Q: What is the target, and where does the binder sit on it?

A: It is a phasin protein from Erythrobacteraceae, possibly just one domain. The site is mostly helical, a nonpolar patch bordered by charged side chains. All structures and binding effects here are computed predictions, not measurements.

Q: The target sequence is MDIPTPRFTKPAGQEPRDTSSKLSRQWTAVQDAGQAVAMMAGLAPEKPNSKIRNFPALIKDVEGWRLELAKSHITDMAAMMQPGVAALLAVNARGQDATAAALTLWREYHATREAVLALLPESGKMGPPRSA

The starting design, a 74-residue minibinder, is MRRRRLSRSELFRELKKGFRKRLEESDDPAEVIIAAIVIFRYFRTGEPLEEVLKTFGVDEDLVPLIREILREFQ

Here is the predicted structure of the unmutated complex.
Amino acid sequence: MDIPTPRFTKPAGQEPRDTSSKLSRQWTAVQDAGQAVAMMAGLAPEKPNSKIRNFPALIKDVEGWRLELAKSHITDMAAMMQPGVAALLAVNARGQDATAAALTLWREYHATREAVLALLPESGKMGPPRSA
Amino acid sequence: MRRRRLSRSELFRELKKGFRKRLEESDDPAEVIIAAIVIFRYFRTGEPLEEVLKTFGVDEDLVPLIREILREFQ
Repeated sequence: MDIPTPRFTKPAGQEPRDTSSKLSRQWTAVQDAGQAVAMMAGLAPEKPNSKIRNFPALIKDVEGWRLELAKSHITDMAAMMQPGVAALLAVNARGQDATAAALTLWREYHATREAVLALLPESGKMGPPRSA
Repeated sequence: MRRRRLSRSELFRELKKGFRKRLEESDDPAEVIIAAIVIFRYFRTGEPLEEVLKTFGVDEDLVPLIREILREFQ
């Protein structure tokens, strides 16, 4: 005896999870841009902080004002990094020295990155592994 | 009558437009990039401009450019 499977409207609660996944992809793109900027600034490669790589897992445990602040920081940083990288590449393409500008952009990226990381649980105690 | 304050997305769109035009026209495009970064931090943090300038160690020669661009956003 087969019972027709009800179709469920998507509850509003699903949107917060979609937002977190989108935020994680944006975060990753910003980190990639930060690496490009560091290269143009002549900085040595940075050892990845475990919180940086673990952001997708850690952000799932962040709610309320901390989540909104993290979203704001990442959105602002993405808005700066995209045109900033393009501008630095254009300066390099002209044969001009972009080092000081790259360092300035990297410093702002780094400060904002650290502000976001401070909103996450400690990596050694990354909010109890809720493994989903 | 003052213009309404720019939203974050409007601010970044206007910054991008002014940044691109000034970058294309400038003899020193690195200065334009630095000015944009300073202005971004100023609007993002709400710090007094003087503190932002101090934070980045801005060359005094850049301050007039930064102030000029800021007036465009007011």

How do they meet?

A: Binder helix 2 lays I33, I34, I37 and F40 across a surface that includes the target's M80, A87, A101 and T104. The binder's R8 forms a salt bridge with target D76, and its R41 and R44 do so with target E108.

Q: Each step makes substitutions in the running best, initially this design. Does I33→H/F40→Q sacrifice predicted binding strength?

A: Yes, a great deal, and no reliable bound structure emerges. In helix 2, I33 rests against target A87, L88 and A101, and F40 against D76 and M80. Polar replacements probably suit these largely nonpolar surfaces poorly, though their effects cannot be separated.

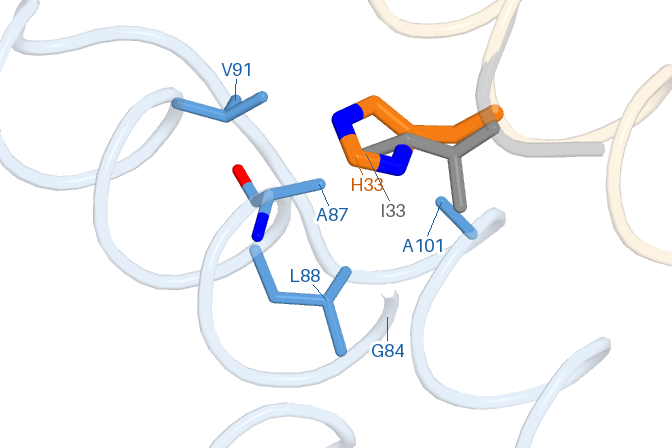
I33→H overlaid on the earlier design's pose near target A87, L88 and A101, with the old side chain gray, the new orange and target residues blue. In every panel, a dashed line is a polar contact in that particular model; the text goes by what most predictions agree on, which may be fewer bonds.

Q: Is the G18→L/L23→M variant a stronger predicted binder than the running best?

A: Yes, much stronger, and both substitutions carry forward. In helix 1, position 18 has no lasting target contact either way, while M23 keeps leucine's contact with target A87 and its backbone hydrogen bond to R94. Contacts don't explain the gain. Replacing flexible glycine may steady the helix, but neither substitution is tested alone.

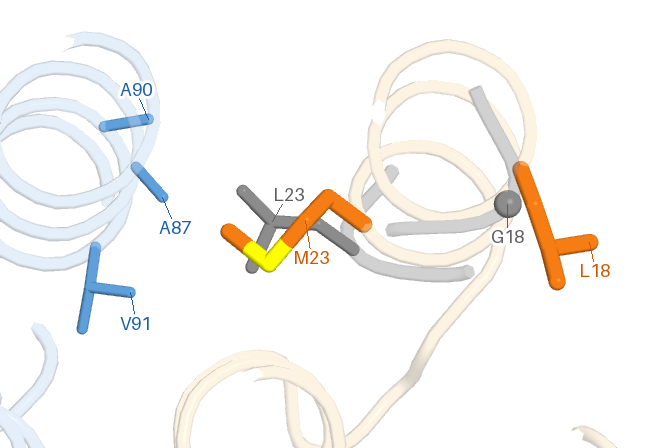
L23→M and G18→L, with target A87, A90 and V91.

Q: True or false: F12→Y/I37→F strengthens predicted binding.

A: False; it gets far weaker, and the binder's placement becomes uncertain. F12 in helix 1 meets target D76 and A79, while I37 in helix 2 nestles among M80, T104, L105 and E108. Either the added hydroxyl or the bulky ring could crowd the interface.

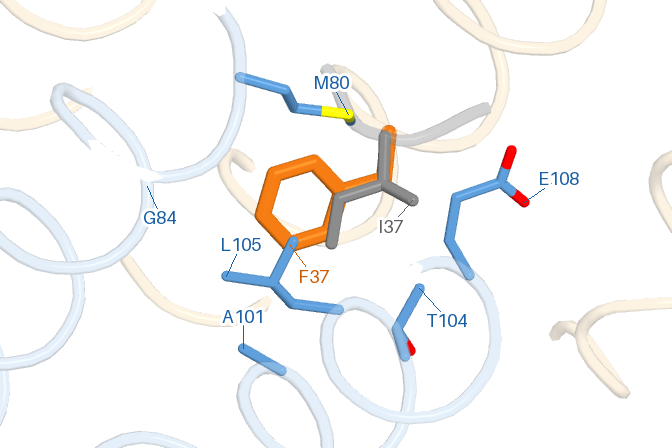
I37→F among target M80, T104, L105 and E108.

Q: Tell me whether I33→V improves predicted affinity.

A: Yes, greatly, and this becomes the running best. Valine keeps target A101 but gives up A87 and L88, while binder F12 gains target M80. A smaller side chain that stays nonpolar may let the helices settle together better.

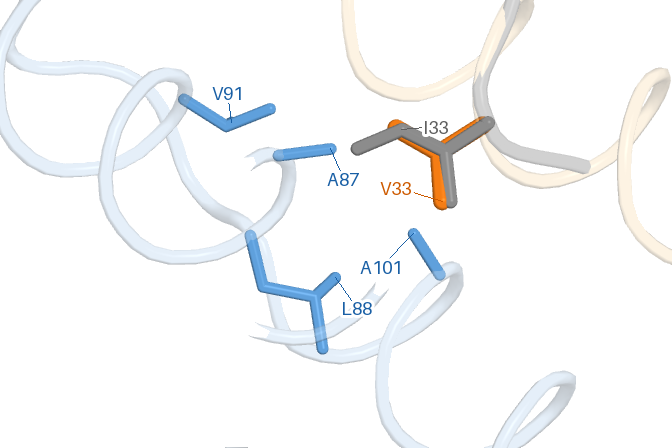
I33→V beside target A87, L88 and A101.

Q: Does F19→V sacrifice predicted binding strength?

A: No, strength is about the same, and the running best stands. This helix 1 ring covers target M80, P83 and A87, which valine does not hold. Binder F12 and F40 also lose contacts, while binder K16 gains target P83. The ring appears dispensable.

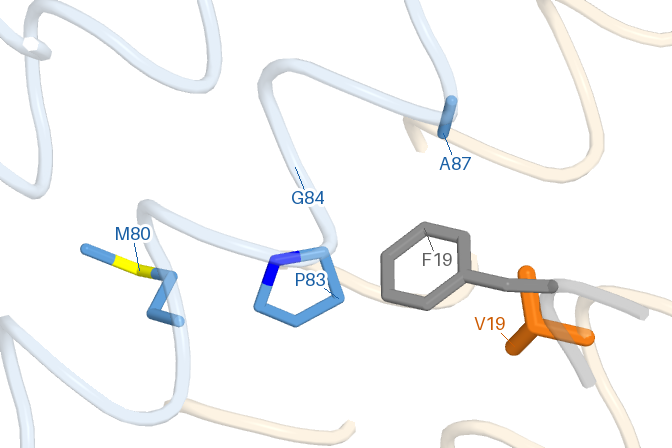
F19→V near target M80, P83 and A87.

Q: Is R8→Y/F19→V a stronger predicted binder than the running best?

A: No, far weaker, with no dependable binding arrangement. R8 in helix 1 hydrogen-bonds to target S72 and pairs with D76, and tyrosine lacks the charge for that pairing. Since F19→V alone changes little, R8→Y is the likely cause.

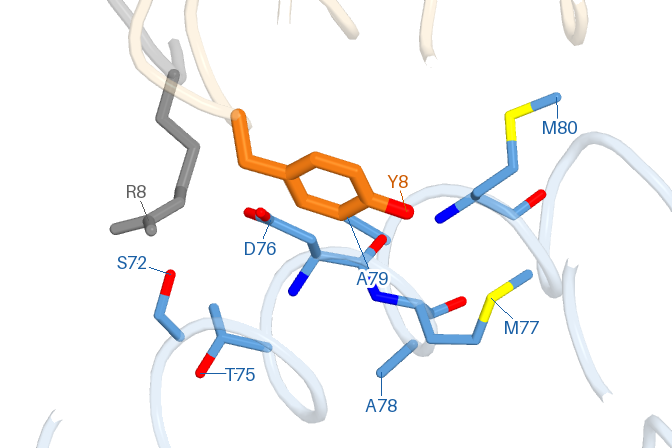
R8→Y overlaid on the earlier design's pose, near target S72 and D76.

Q: True or false: I34→L strengthens predicted binding.

A: False; it gets far weaker, and the modelled complex is unreliable. I34 in helix 2 fits against target A100, A101 and T104. Leucine is the same size but branches farther from the backbone, so shape seems to matter here.

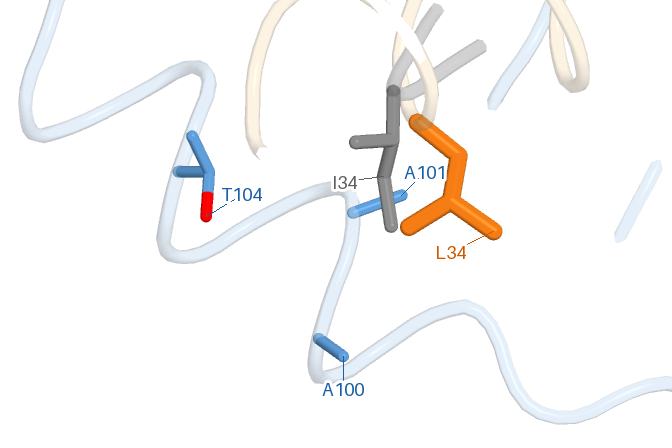
I34→L beside target A100, A101 and T104.

Q: Tell me whether R8→T/F19→M improves predicted affinity.

A: No, it drops sharply. T8 only grazes target D76, losing the salt bridge and the bond to S72. M19 keeps target P83 and A87 but not M80, and binder F12 loses M80 too. Because position 19 tolerates valine, the missing arginine is the likelier explanation.

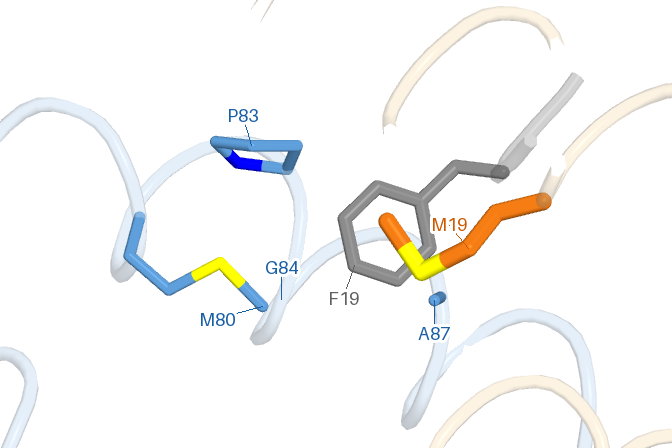
F19→M near target M80, P83 and A87.

Q: Does T55→S sacrifice predicted binding strength?

A: Yes, heavily. T55 in helix 3 makes a backbone hydrogen bond to target R107, which disappears with serine. Binder F12 and F19 also lose target M80, and F40 loses M77. Threonine's methyl group may help position the binder indirectly.

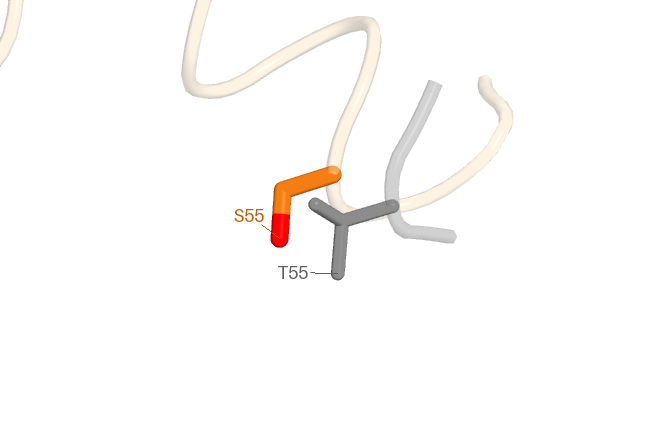
T55→S, with no target residue close enough to draw.

Q: Is F40→H a stronger predicted binder than the running best?

A: No, far weaker. F40 spans target D76, M77, M80 and E108, whereas histidine keeps only M80. Binder R44 also loses its hydrogen bonds to target H73 and T112. The smaller, polar ring probably fills this space poorly and unsettles its neighbour.

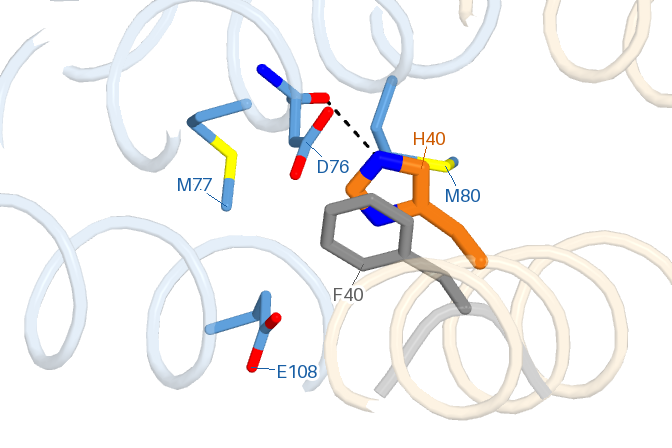
F40→H among target D76, M77, M80 and E108.

Q: True or false: L15→F strengthens predicted binding.

A: False; it gets much weaker. L15 in helix 1 just brushes target M80, and phenylalanine makes no lasting contact. Binder F19 loses target M80 and F40 loses E108, although A30 gains V91 and R44 gains a salt bridge to D76. The extra bulk may shift the binder's helices.

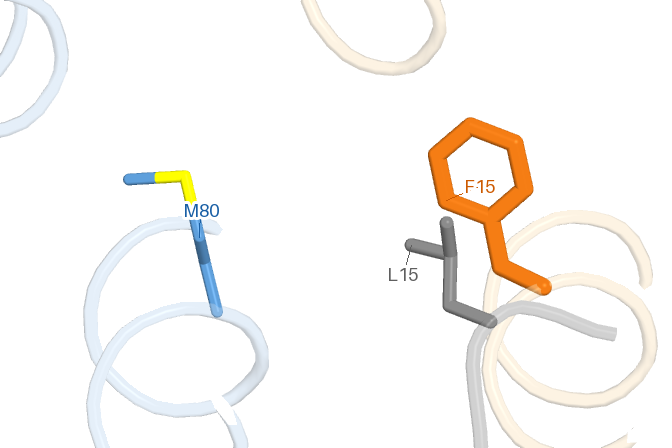
L15→F near target M80.

Q: Tell me whether V33→I/R41→Q improves predicted affinity.

A: No, it drops steeply, leaving the binder's position in doubt. Isoleucine near target A101 undoes an earlier gain, and neutral glutamine cannot form the salt bridge from helix 2 to target E108. The cost of R41→Q alone is unknown.

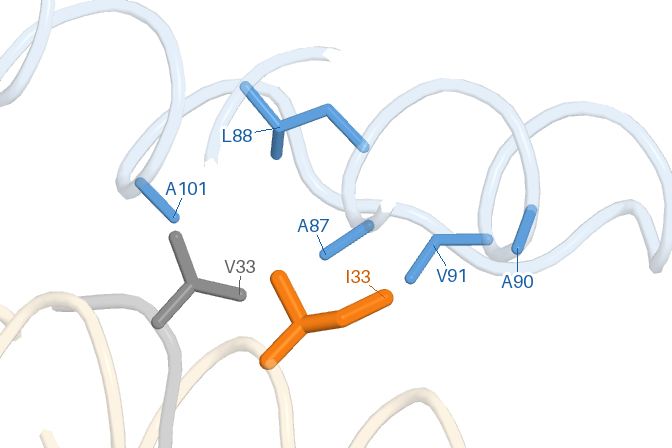
V33→I beside target A87, L88 and A101.

Q: Does R8→K/A30→Y sacrifice predicted binding strength?

A: Yes, severely, and no convincing complex forms. Lysine keeps the charge facing target D76 but lacks arginine's broad hydrogen-bonding group. A30 in helix 2 lightly touches target V91, D97 and A101, where tyrosine may not fit. Either could be responsible.

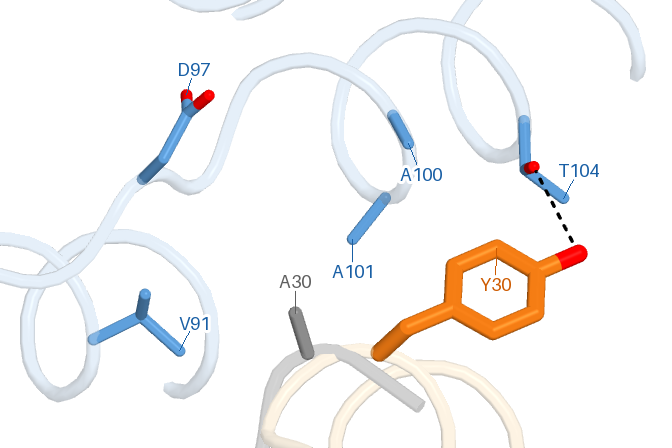
A30→Y near target V91, D97 and A101.

Q: Is A30→T/I37→V a stronger predicted binder than the running best?

A: No, far weaker. T30 presses against target A101, while V37 keeps T104, L105 and E108 but loses M80. Binder I34 loses target A100, F12 loses M80, and D27 loses its backbone bond to Q96. Added bulk at 30, shorter reach at 37, or both may spoil the fit.

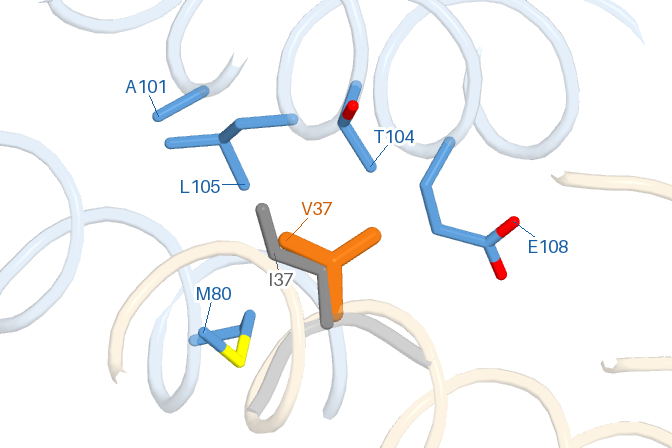
I37→V near target M80, T104, L105 and E108.

Q: True or false: E24→N/R44→F strengthens predicted binding.

A: False; it gets far weaker, with no trustworthy placement. E24 in helix 1 only skims target R94. R44 in helix 2 bonds to target H73 and T112 and pairs with E108, which phenylalanine cannot do. That makes R44→F the likelier cause, though it is not isolated.

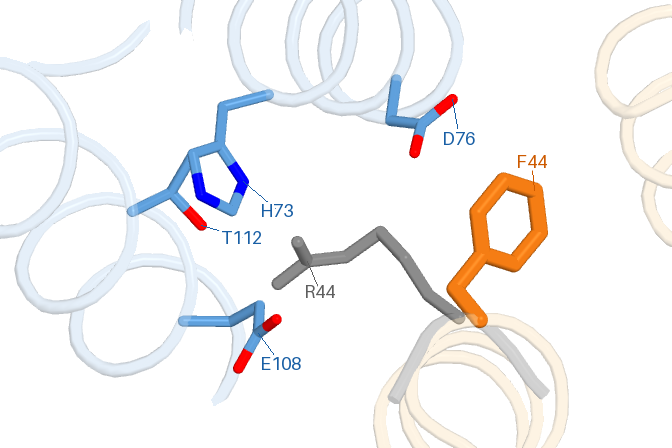
R44→F overlaid on the earlier design's pose, among target H73, D76, E108 and T112.

Q: Tell me whether F56→Y improves predicted affinity.

A: No, it drops a long way. In helix 3, tyrosine keeps phenylalanine's contacts with target T104 and E108. It adds contact and a backbone hydrogen bond with R107, plus a hydrogen bond to E108. These gains don't explain the loss; perhaps the hydroxyl is costly to bury.

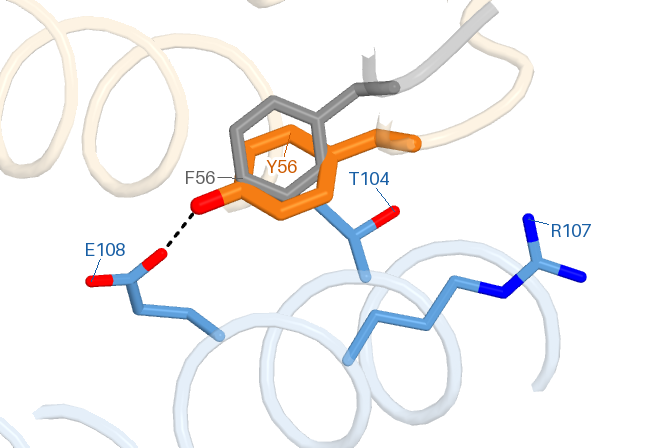
F56→Y beside target T104, R107 and E108.

Q: Does F40→K/R41→H sacrifice predicted binding strength?

A: Yes, greatly, and the bound arrangement is uncertain. Lysine replaces the ring against target M77 and M80 with a flexible, charged chain. Histidine, shorter and mostly neutral, is a poor substitute for arginine opposite target E108. Both may contribute.

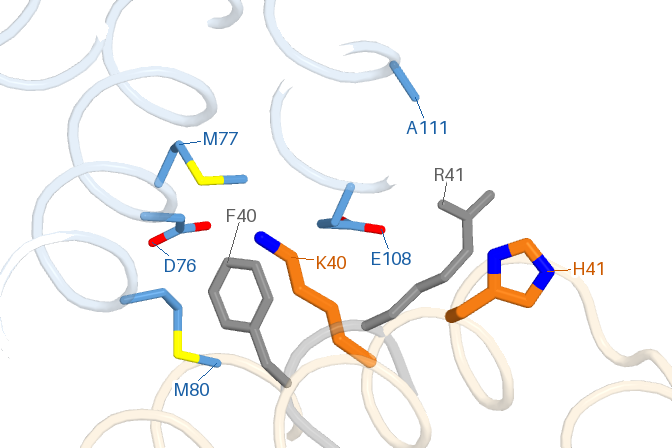
F40→K and R41→H near target D76, M77, M80 and E108.

Q: Is F40→I a stronger predicted binder than the running best?

A: No, far weaker, again without a credible complex. Isoleucine is nonpolar, but probably cannot span target D76, M77, M80 and E108 as the ring does. Together with histidine's result, this suggests the position needs both a broad, flat shape and nonpolar character.

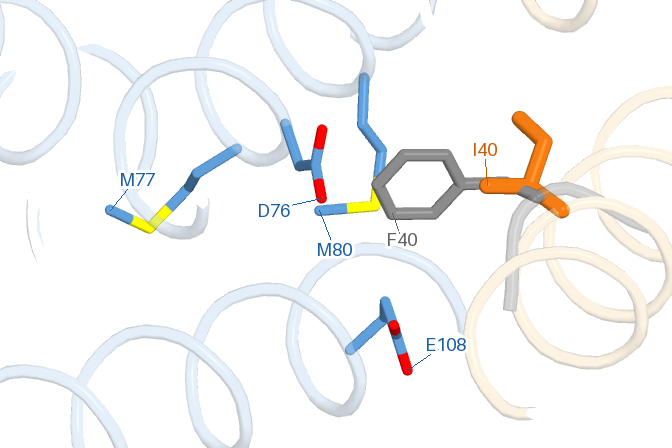
F40→I among target D76, M77, M80 and E108.

Q: True or false: E24→R/F56→L strengthens predicted binding.

A: True, it improves, and both substitutions carry forward. R24, like the glutamate, only skims target R94. L56 keeps target T104 and E108 and adds contact and a backbone hydrogen bond with R107. Tyrosine reaches R107 too, so that alone is no explanation. A smaller nonpolar side chain may fit better, but R24 could also contribute.

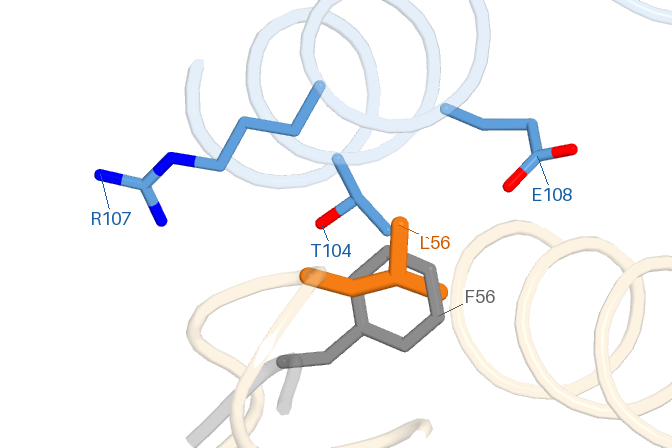
F56→L beside target T104, R107 and E108.

Q: Which design is best overall?

A: The one carrying G18→L/L23→M/E24→R/I33→V/F56→L. It is predicted to bind far better than the start, with a confidently modelled interface.

Its sequence is MRRRRLSRSELFRELKKLFRKRMRESDDPAEVVIAAIVIFRYFRTGEPLEEVLKTLGVDEDLVPLIREILREFQ

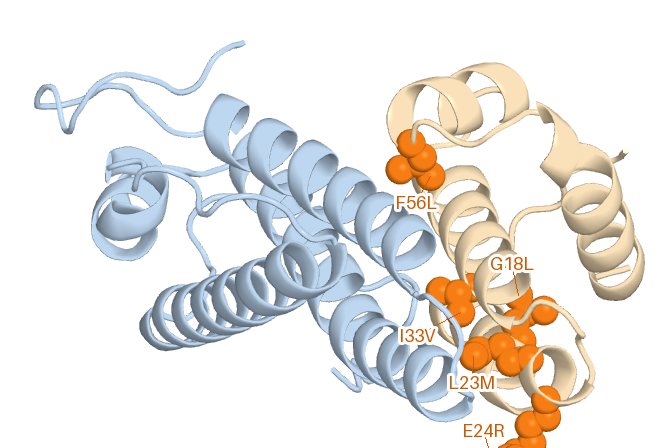
The final complex, with the target pale blue, the binder pale orange and side chains that differ from the start as orange spheres.

Q: What does this target want from a binder?

A: The predictions favor a closely fitted nonpolar face on helix 2: small valine at 33 against target A87 and A101, isoleucines at 34 and 37 around T104, and phenylalanine at 40 against M80. At the edge, they favor keeping arginine at binder position 8 for target D76, and at 41 and 44 for E108, although those are only changed alongside other positions.

Binder L15 and T55 are best retained despite their sparse contacts, while position 19 tolerates valine. L18 with M23, and R24 with L56, are favored as pairs. The things to avoid are a polar or branched replacement at 40, leucine at 34, tyrosine at 56, and probably extra bulk at 15, 30 or 33. Fit appears to matter more than added contacts.